Engineer: The target is a DUF3489 domain-containing protein from Phyllobacteriaceae, possibly just one domain of it.

Target sequence: MPTTPDTAPKASRSVGATPTKADLMLKKLKSAKGATIEAMMEATGWQAHSVRGFLSGTVKKKFGLSLTSEAGKDGIRRYRIGNGVAAEG

Starting minibinder: SMSREEFKREAAEQLLYEYEEEGMSEEKLREYRKNRRKLLRHADRNWDRIAEALEREGAEDVIMDFANEFMQLLERGVNLQ

Modelled complex:
Amino acid sequence: MPTTPDTAPKASRSVGATPTKADLMLKKLKSAKGATIEAMMEATGWQAHSVRGFLSGTVKKKFGLSLTSEAGKDGIRRYRIGNGVAAEG
Amino acid sequence: SMSREEFKREAAEQLLYEYEEEGMSEEKLREYRKNRRKLLRHADRNWDRIAEALEREGAEDVIMDFANEFMQLLERGVNLQ
Repeated sequence: MPTTPDTAPKASRSVGATPTKADLMLKKLKSAKGATIEAMMEATGWQAHSVRGFLSGTVKKKFGLSLTSEAGKDGIRRYRIGNGVAAEG
Repeated sequence: SMSREEFKREAAEQLLYEYEEEGMSEEKLREYRKNRRKLLRHADRNWDRIAEALEREGAEDVIMDFANEFMQLLERGVNLQ
């Protein structure tokens, strides 16, 4: 009989301490709207290049999450992670 | 707890990710290598502060904040020999 974990899908810490910036970023990326670079900069205090590095390195490579982006009609790019497993062999 | 050498490796990797986002020409690769050495020295000089932060904060946050601070100092022209 398969057992499914009843906990949240992330191994994030309980909220007994200050939420990490990485946790805040992942929350924004999981939302239906996703996140712009500017919104992520505001949430973390990181410069744009640091936010981009977090997305490509930490989110995609270290966490192995399915990062996507789409430009809206206004040309503003929004980033999102889904529930899919990264296509990594 | 994260060791000094492990922290330095992680920070250098974050710096590499940021350079890769800009496109890696030969000139950019040389710049990355030079700034990586400066970043590693900066981590050594600040290790007591970094280690204390690692006890209070998530390691990823400390790494990211450190890399972001380092790049700000470079952009401001601070000598990080």

Analyst: Every structure and binding outcome here is a computational prediction, not a measurement.

Engineer: The first variant makes Glu21→Arg and Glu75→Ala in the binder. Glu21 lies against the target's Arg52 and hydrogen-bonds to its Ser56; Glu75 only grazes its Gln47 and His49.

Analyst: The pair is computed to be strongly unfavorable, with no reliable placement on the target. Arginine may be repelled by Arg52, though the two substitutions aren't separated. The starting design remains the template.

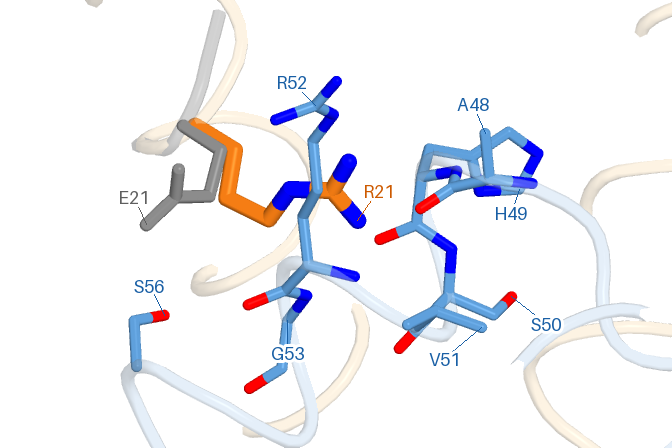
Glu21→Arg, overlaid on the template's pose near target Arg52 and Ser56, with the old side chain gray, the new one orange and target residues blue. Here and below, any dashes link polar atoms that lie close in one sampled model; the text goes by what most predictions agree on, which may be fewer bonds.

Engineer: What about Glu21→Ser with Met64→Phe? Met64, in the binder's third helix, rests on target Trp46, Ser50 and Phe54.

Analyst: This underperforms badly in silico, and the pose is uncertain. Serine may be too short to reach Ser56, and a rigid ring may not fit where flexible methionine does.

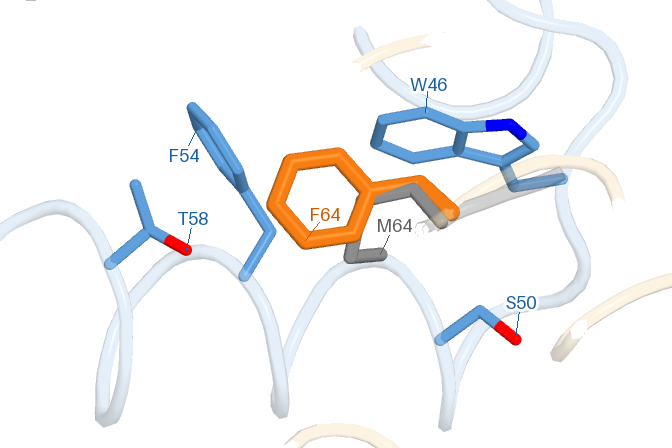
Met64→Phe beside target Trp46, Ser50 and Phe54.

Engineer: Next are Tyr17→Thr and Asp65→Met. Tyr17, in the first helix, covers target Gly53, Gly57 and Lys61. Asp65 forms a salt bridge with target Lys21 and a hydrogen bond with Trp46.

Analyst: The model finds binding far less likely and settles on no pose. Glycines leave a flat helix surface that a ring can cover but threonine probably cannot, and methionine can't replace aspartate's charge.

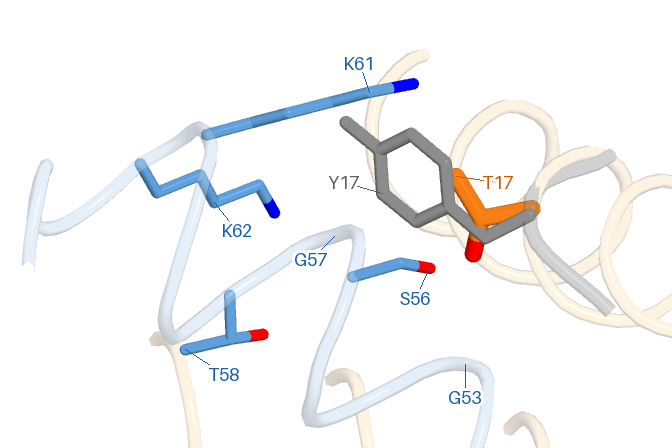
Tyr17→Thr opposite target Gly53, Gly57 and Lys61.

Engineer: And Glu10→Ala with Glu75→Leu? Glu10 forms a salt bridge with target Lys62, while Glu75 sits at the interface's edge.

Analyst: That is predicted to be about neutral, so the template stays. Ala10 has no lasting contact, and Leu75 just brushes target His49. The salt bridge appears dispensable.

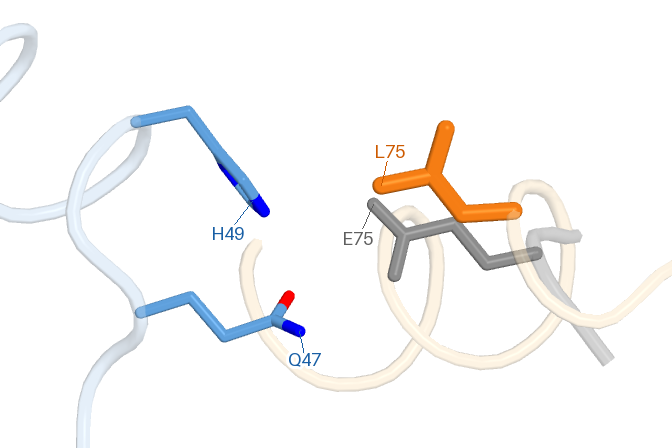
Glu75→Leu near target Gln47 and His49.

Engineer: Suppose Met64→Trp, on the target's Trp46 and Phe54 patch, accompanies the peripheral Glu75→Phe.

Analyst: The variant is computed to be highly unfavorable and lacks a dependable pose. Since position 75 tolerates leucine, crowding by tryptophan is the likelier cause.

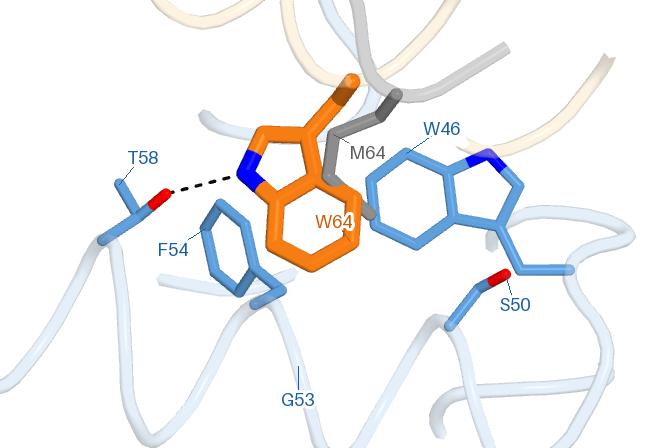
Met64→Trp beside target Trp46, Ser50 and Phe54.

Engineer: Then Glu10→Asp shortens the partner of target Lys62, and Met64→Ala trims the residue on that aromatic patch.

Analyst: Together they are predicted to be severely deleterious, with no convincing complex. Position 10 accepts alanine, so I suspect lost hydrophobic packing at 64.

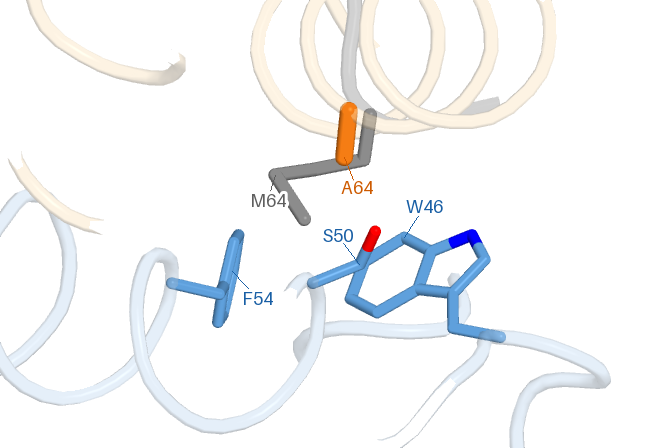
Met64→Ala facing target Trp46, Ser50 and Phe54.

Engineer: How do Glu22→Met and Asn68→Asp fare? Binder Glu22 has no steady contact. Asn68 lies on target Trp46 and Ser50, hydrogen-bonding to Ser50 and the Gln47 backbone.

Analyst: This variant outperforms the template in silico and replaces it. Asp68 keeps those contacts and adds hydrogen bonding to Gln47, including its side chain. A carboxylate plausibly suits the start of this target helix, where backbone NH groups are exposed. Met22 has no steady target contact but could contribute indirectly.

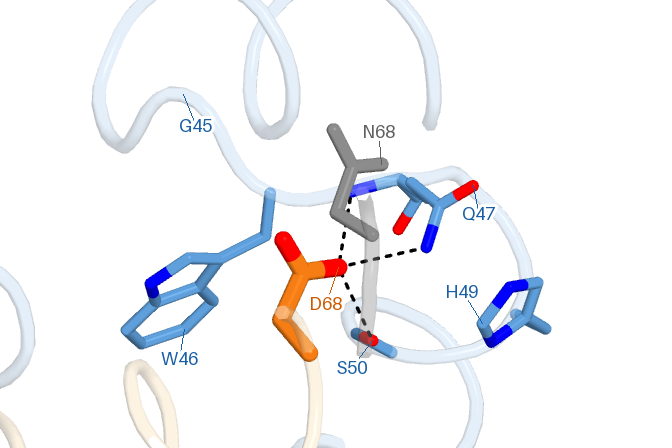
Asn68→Asp near target Trp46, Gln47 and Ser50.

Engineer: On that template, consider Glu20→Gln and Glu21→Arg. Glu20 pairs with target Lys61, and Glu21 rests against target Arg52 and Ser56.

Analyst: Binding becomes much less likely, by the model, and no trustworthy pose emerges. Both substitutions remove negative charge facing basic residues, which probably hurts.

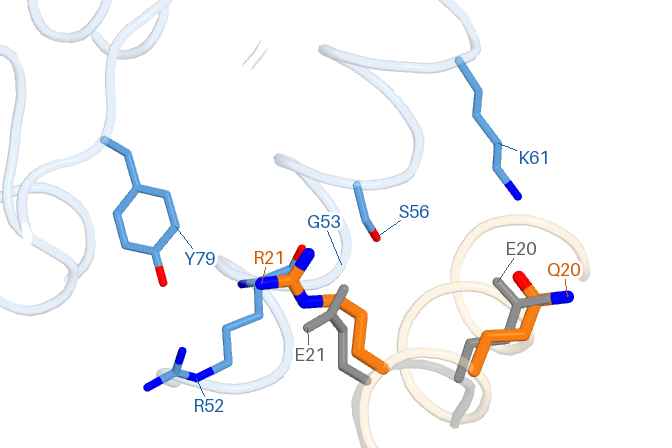
Glu20→Gln and Glu21→Arg, overlaid on the template's pose near target Arg52, Ser56 and Lys61.

Engineer: What of Gln14→Arg with Glu18→Leu? Gln14 skims target Ser50, Gly53, Phe54 and Thr58. Glu18 touches and hydrogen-bonds to target His49 and Ser50.

Analyst: They are predicted to be very deleterious, leaving the placement unresolved. Leucine cannot make those hydrogen bonds, and arginine may add unwelcome bulk and charge.

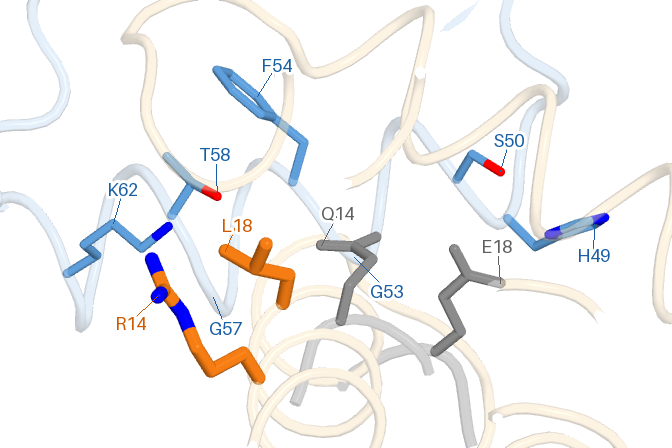
Gln14→Arg and Glu18→Leu, overlaid on the template's pose near target His49, Ser50, Phe54 and Thr58.

Engineer: Now Glu18→Tyr, opposite target His49 and Ser50, comes with Met64→Asn, opposite Trp46 and Phe54.

Analyst: In silico it underperforms by a wide margin, without a credible pose. Tyrosine may be too large here, and asparagine too polar for the aromatic patch.

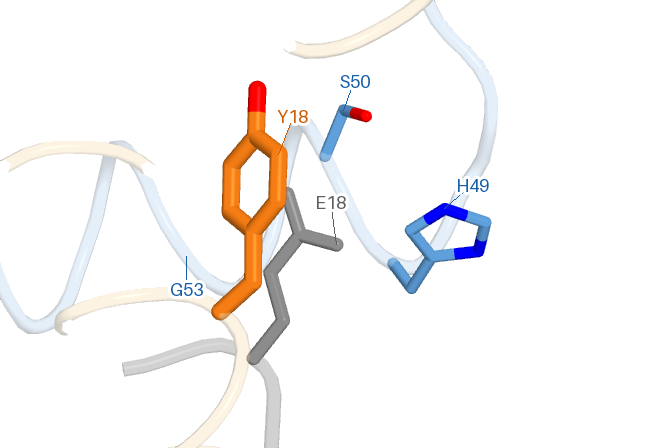
Glu18→Tyr near target His49, Ser50 and Gly53.

Engineer: Take Glu18→Asn, again at target His49 and Ser50, with Gln81→Asn at the binder's tail, which makes no regular contact.

Analyst: This is computed to be favorable and becomes the template. Asn18 touches both residues but hydrogen-bonds only to Ser50, while Asn81 stays free. Binder Met22 now reaches His49, although Asp68 loses its bond to the Gln47 side chain. A smaller polar residue at 18 may let the helix settle better.

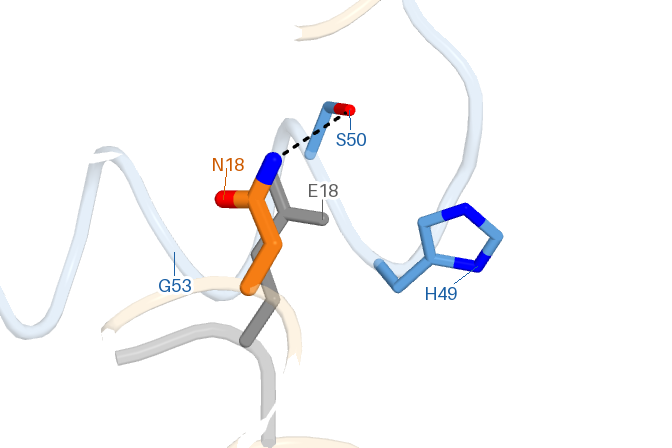
Glu18→Asn near target His49, Ser50 and Gly53.

Engineer: What happens with Tyr17→Ala and Asp61→Ile? Tyr17 covers the target's glycines. Binder Asp61 sits against target Thr20 and Lys21, hydrogen-bonding to the backbone of Lys21 and Ala22.

Analyst: The variant is far less likely to bind, by the model, and has no clear pose. Alanine gives up the ring, and isoleucine can't cap the start of a target helix as aspartate seems to. Either could explain it.

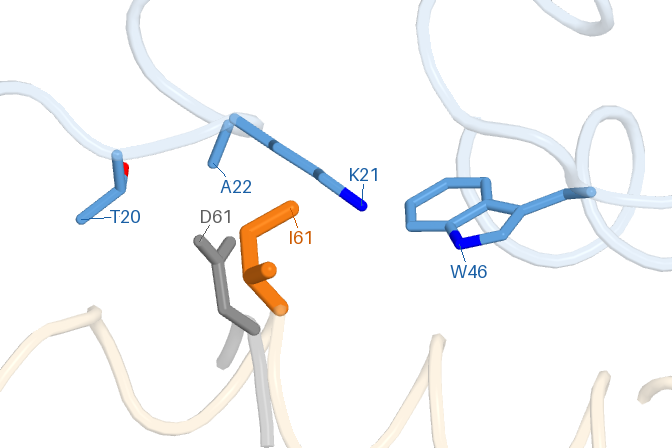
Asp61→Ile beside target Thr20, Lys21 and Ala22.

Engineer: And Tyr17→Glu with Glu21→Asp? The tyrosine spans target Gly53, Gly57 and Lys61; the glutamate meets target Arg52 and Ser56.

Analyst: It underperforms in silico, so the template holds. Glu17 touches the same residues, gaining a salt bridge to Lys61 and a hydrogen bond to Ser56. Asp21 still touches Arg52 but loses Ser56. The new polar contacts apparently don't make up for the lost ring and shorter reach.

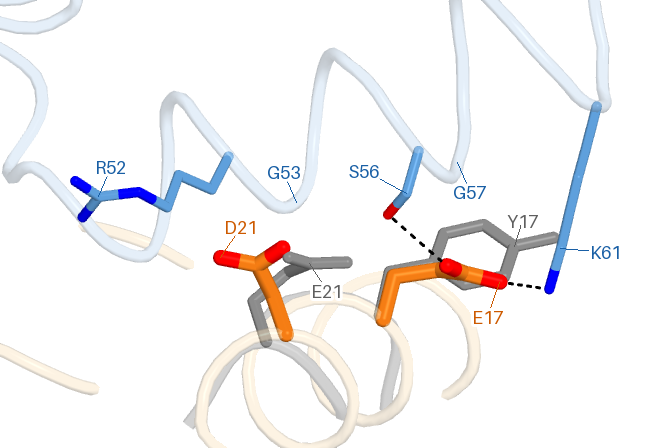
Tyr17→Glu and Glu21→Asp along target Arg52, Ser56, Gly57 and Lys61.

Engineer: Next come Lys34→Arg in the binder's second helix and Ala67→Val in its third. Neither old residue consistently touches the target.

Analyst: The pair is predicted to be beneficial and is carried forward. Neither new residue engages the target, and Glu20 loses its salt bridge to target Lys61, so the contacts don't explain the gain.

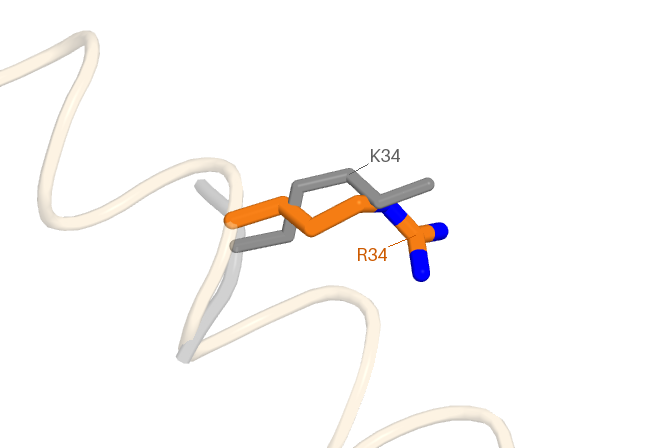
Lys34→Arg, with no target residue close enough to draw.

Engineer: How about Asp61→Glu, at the backbone of target Lys21 and Ala22, with Met71→Phe? Met71 leans on target His49.

Analyst: That is computed to be strongly unfavorable. Glu61 keeps the backbone bond to Lys21 but loses Ala22. Phe71 still meets His49, while binder Asn18 trades packing on that histidine for a hydrogen bond. Glutamate may be too long for the cap, or the ring may disturb the fit around His49.

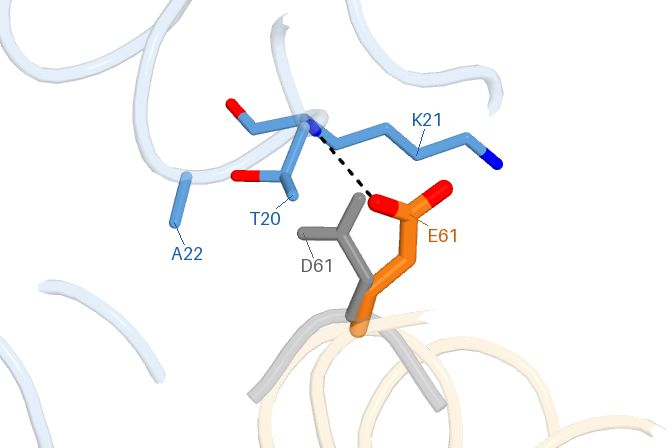
Asp61→Glu beside target Thr20, Lys21 and Ala22.

Engineer: Then there are Glu60→Ile and Arg76→Met. In this template, Glu60 only brushes target Ala22, Thr58 and Phe63, and Arg76 has no stable contact.

Analyst: This variant is more likely to bind, by the model, and is kept. Ile60 nestles against those same residues, a largely nonpolar patch that probably prefers a hydrophobic side chain. Met76 makes no steady contact, though its share can't be separated. Binder Glu13 gains a salt bridge to target Lys62, and Glu20 regains target Lys61.

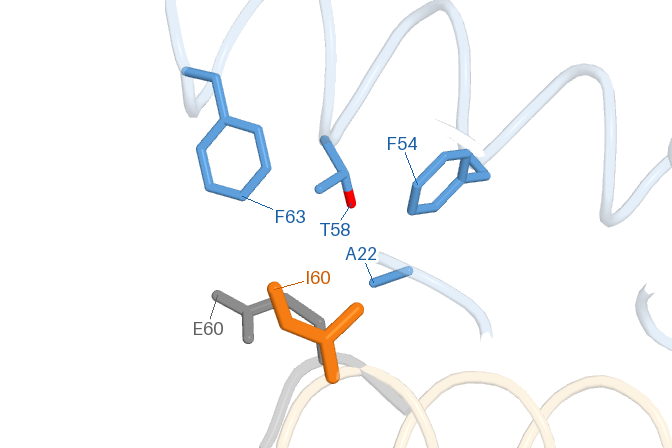
Glu60→Ile among target Ala22, Thr58 and Phe63.

Engineer: Which design is best overall?

Analyst: That last variant, which far outperforms the starting design in silico and has a confidently predicted interface. It carries Glu18→Asn, Glu22→Met, Lys34→Arg, Glu60→Ile, Ala67→Val, Asn68→Asp, Arg76→Met and Gln81→Asn.

Final sequence: SMSREEFKREAAEQLLYNYEEMGMSEEKLREYRRNRRKLLRHADRNWDRIAEALEREGAIDVIMDFVDEFMQLLEMGVNLN

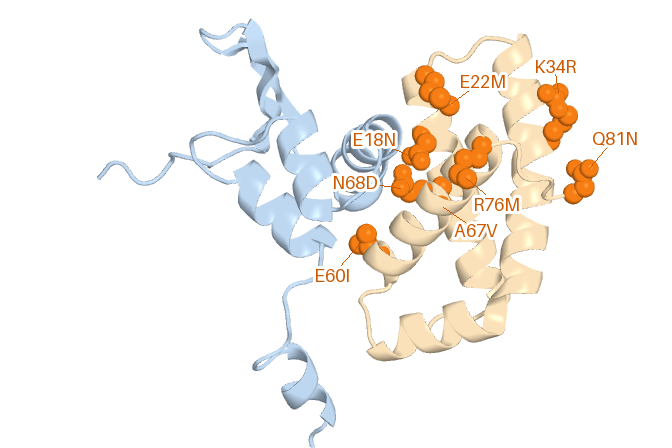
The final complex, with the target pale blue, the binder pale orange and side chains that differ from the start as orange spheres.

Engineer: So what does this target want from a binder?

Analyst: Substitutions came in pairs, so individual roles are inferred. The predictions favor a hydrophobic center: binder Met64 on target Trp46 and Phe54, Ile60 on target Ala22, Thr58 and Phe63, and Tyr17 over target Gly53 and Gly57. Binder Met22 and Met71 both rest on target His49.

Around that center, they favor short polar side chains: Asp61 at the backbone of target Lys21 and Ala22, Asp65 at target Lys21 and Trp46, Asp68 at target Gln47 and Ser50, and Asn18 at Ser50. Binder Glu21 supplies the reach to target Ser56 beside Arg52. Other glutamates complement target Lys61 and Lys62, though those salt bridges seem individually expendable.

The predictions argue against replacing binder Met64, Tyr17 or Asp61, putting leucine or tyrosine at 18, shortening Glu21, or pointing arginine toward this basic face.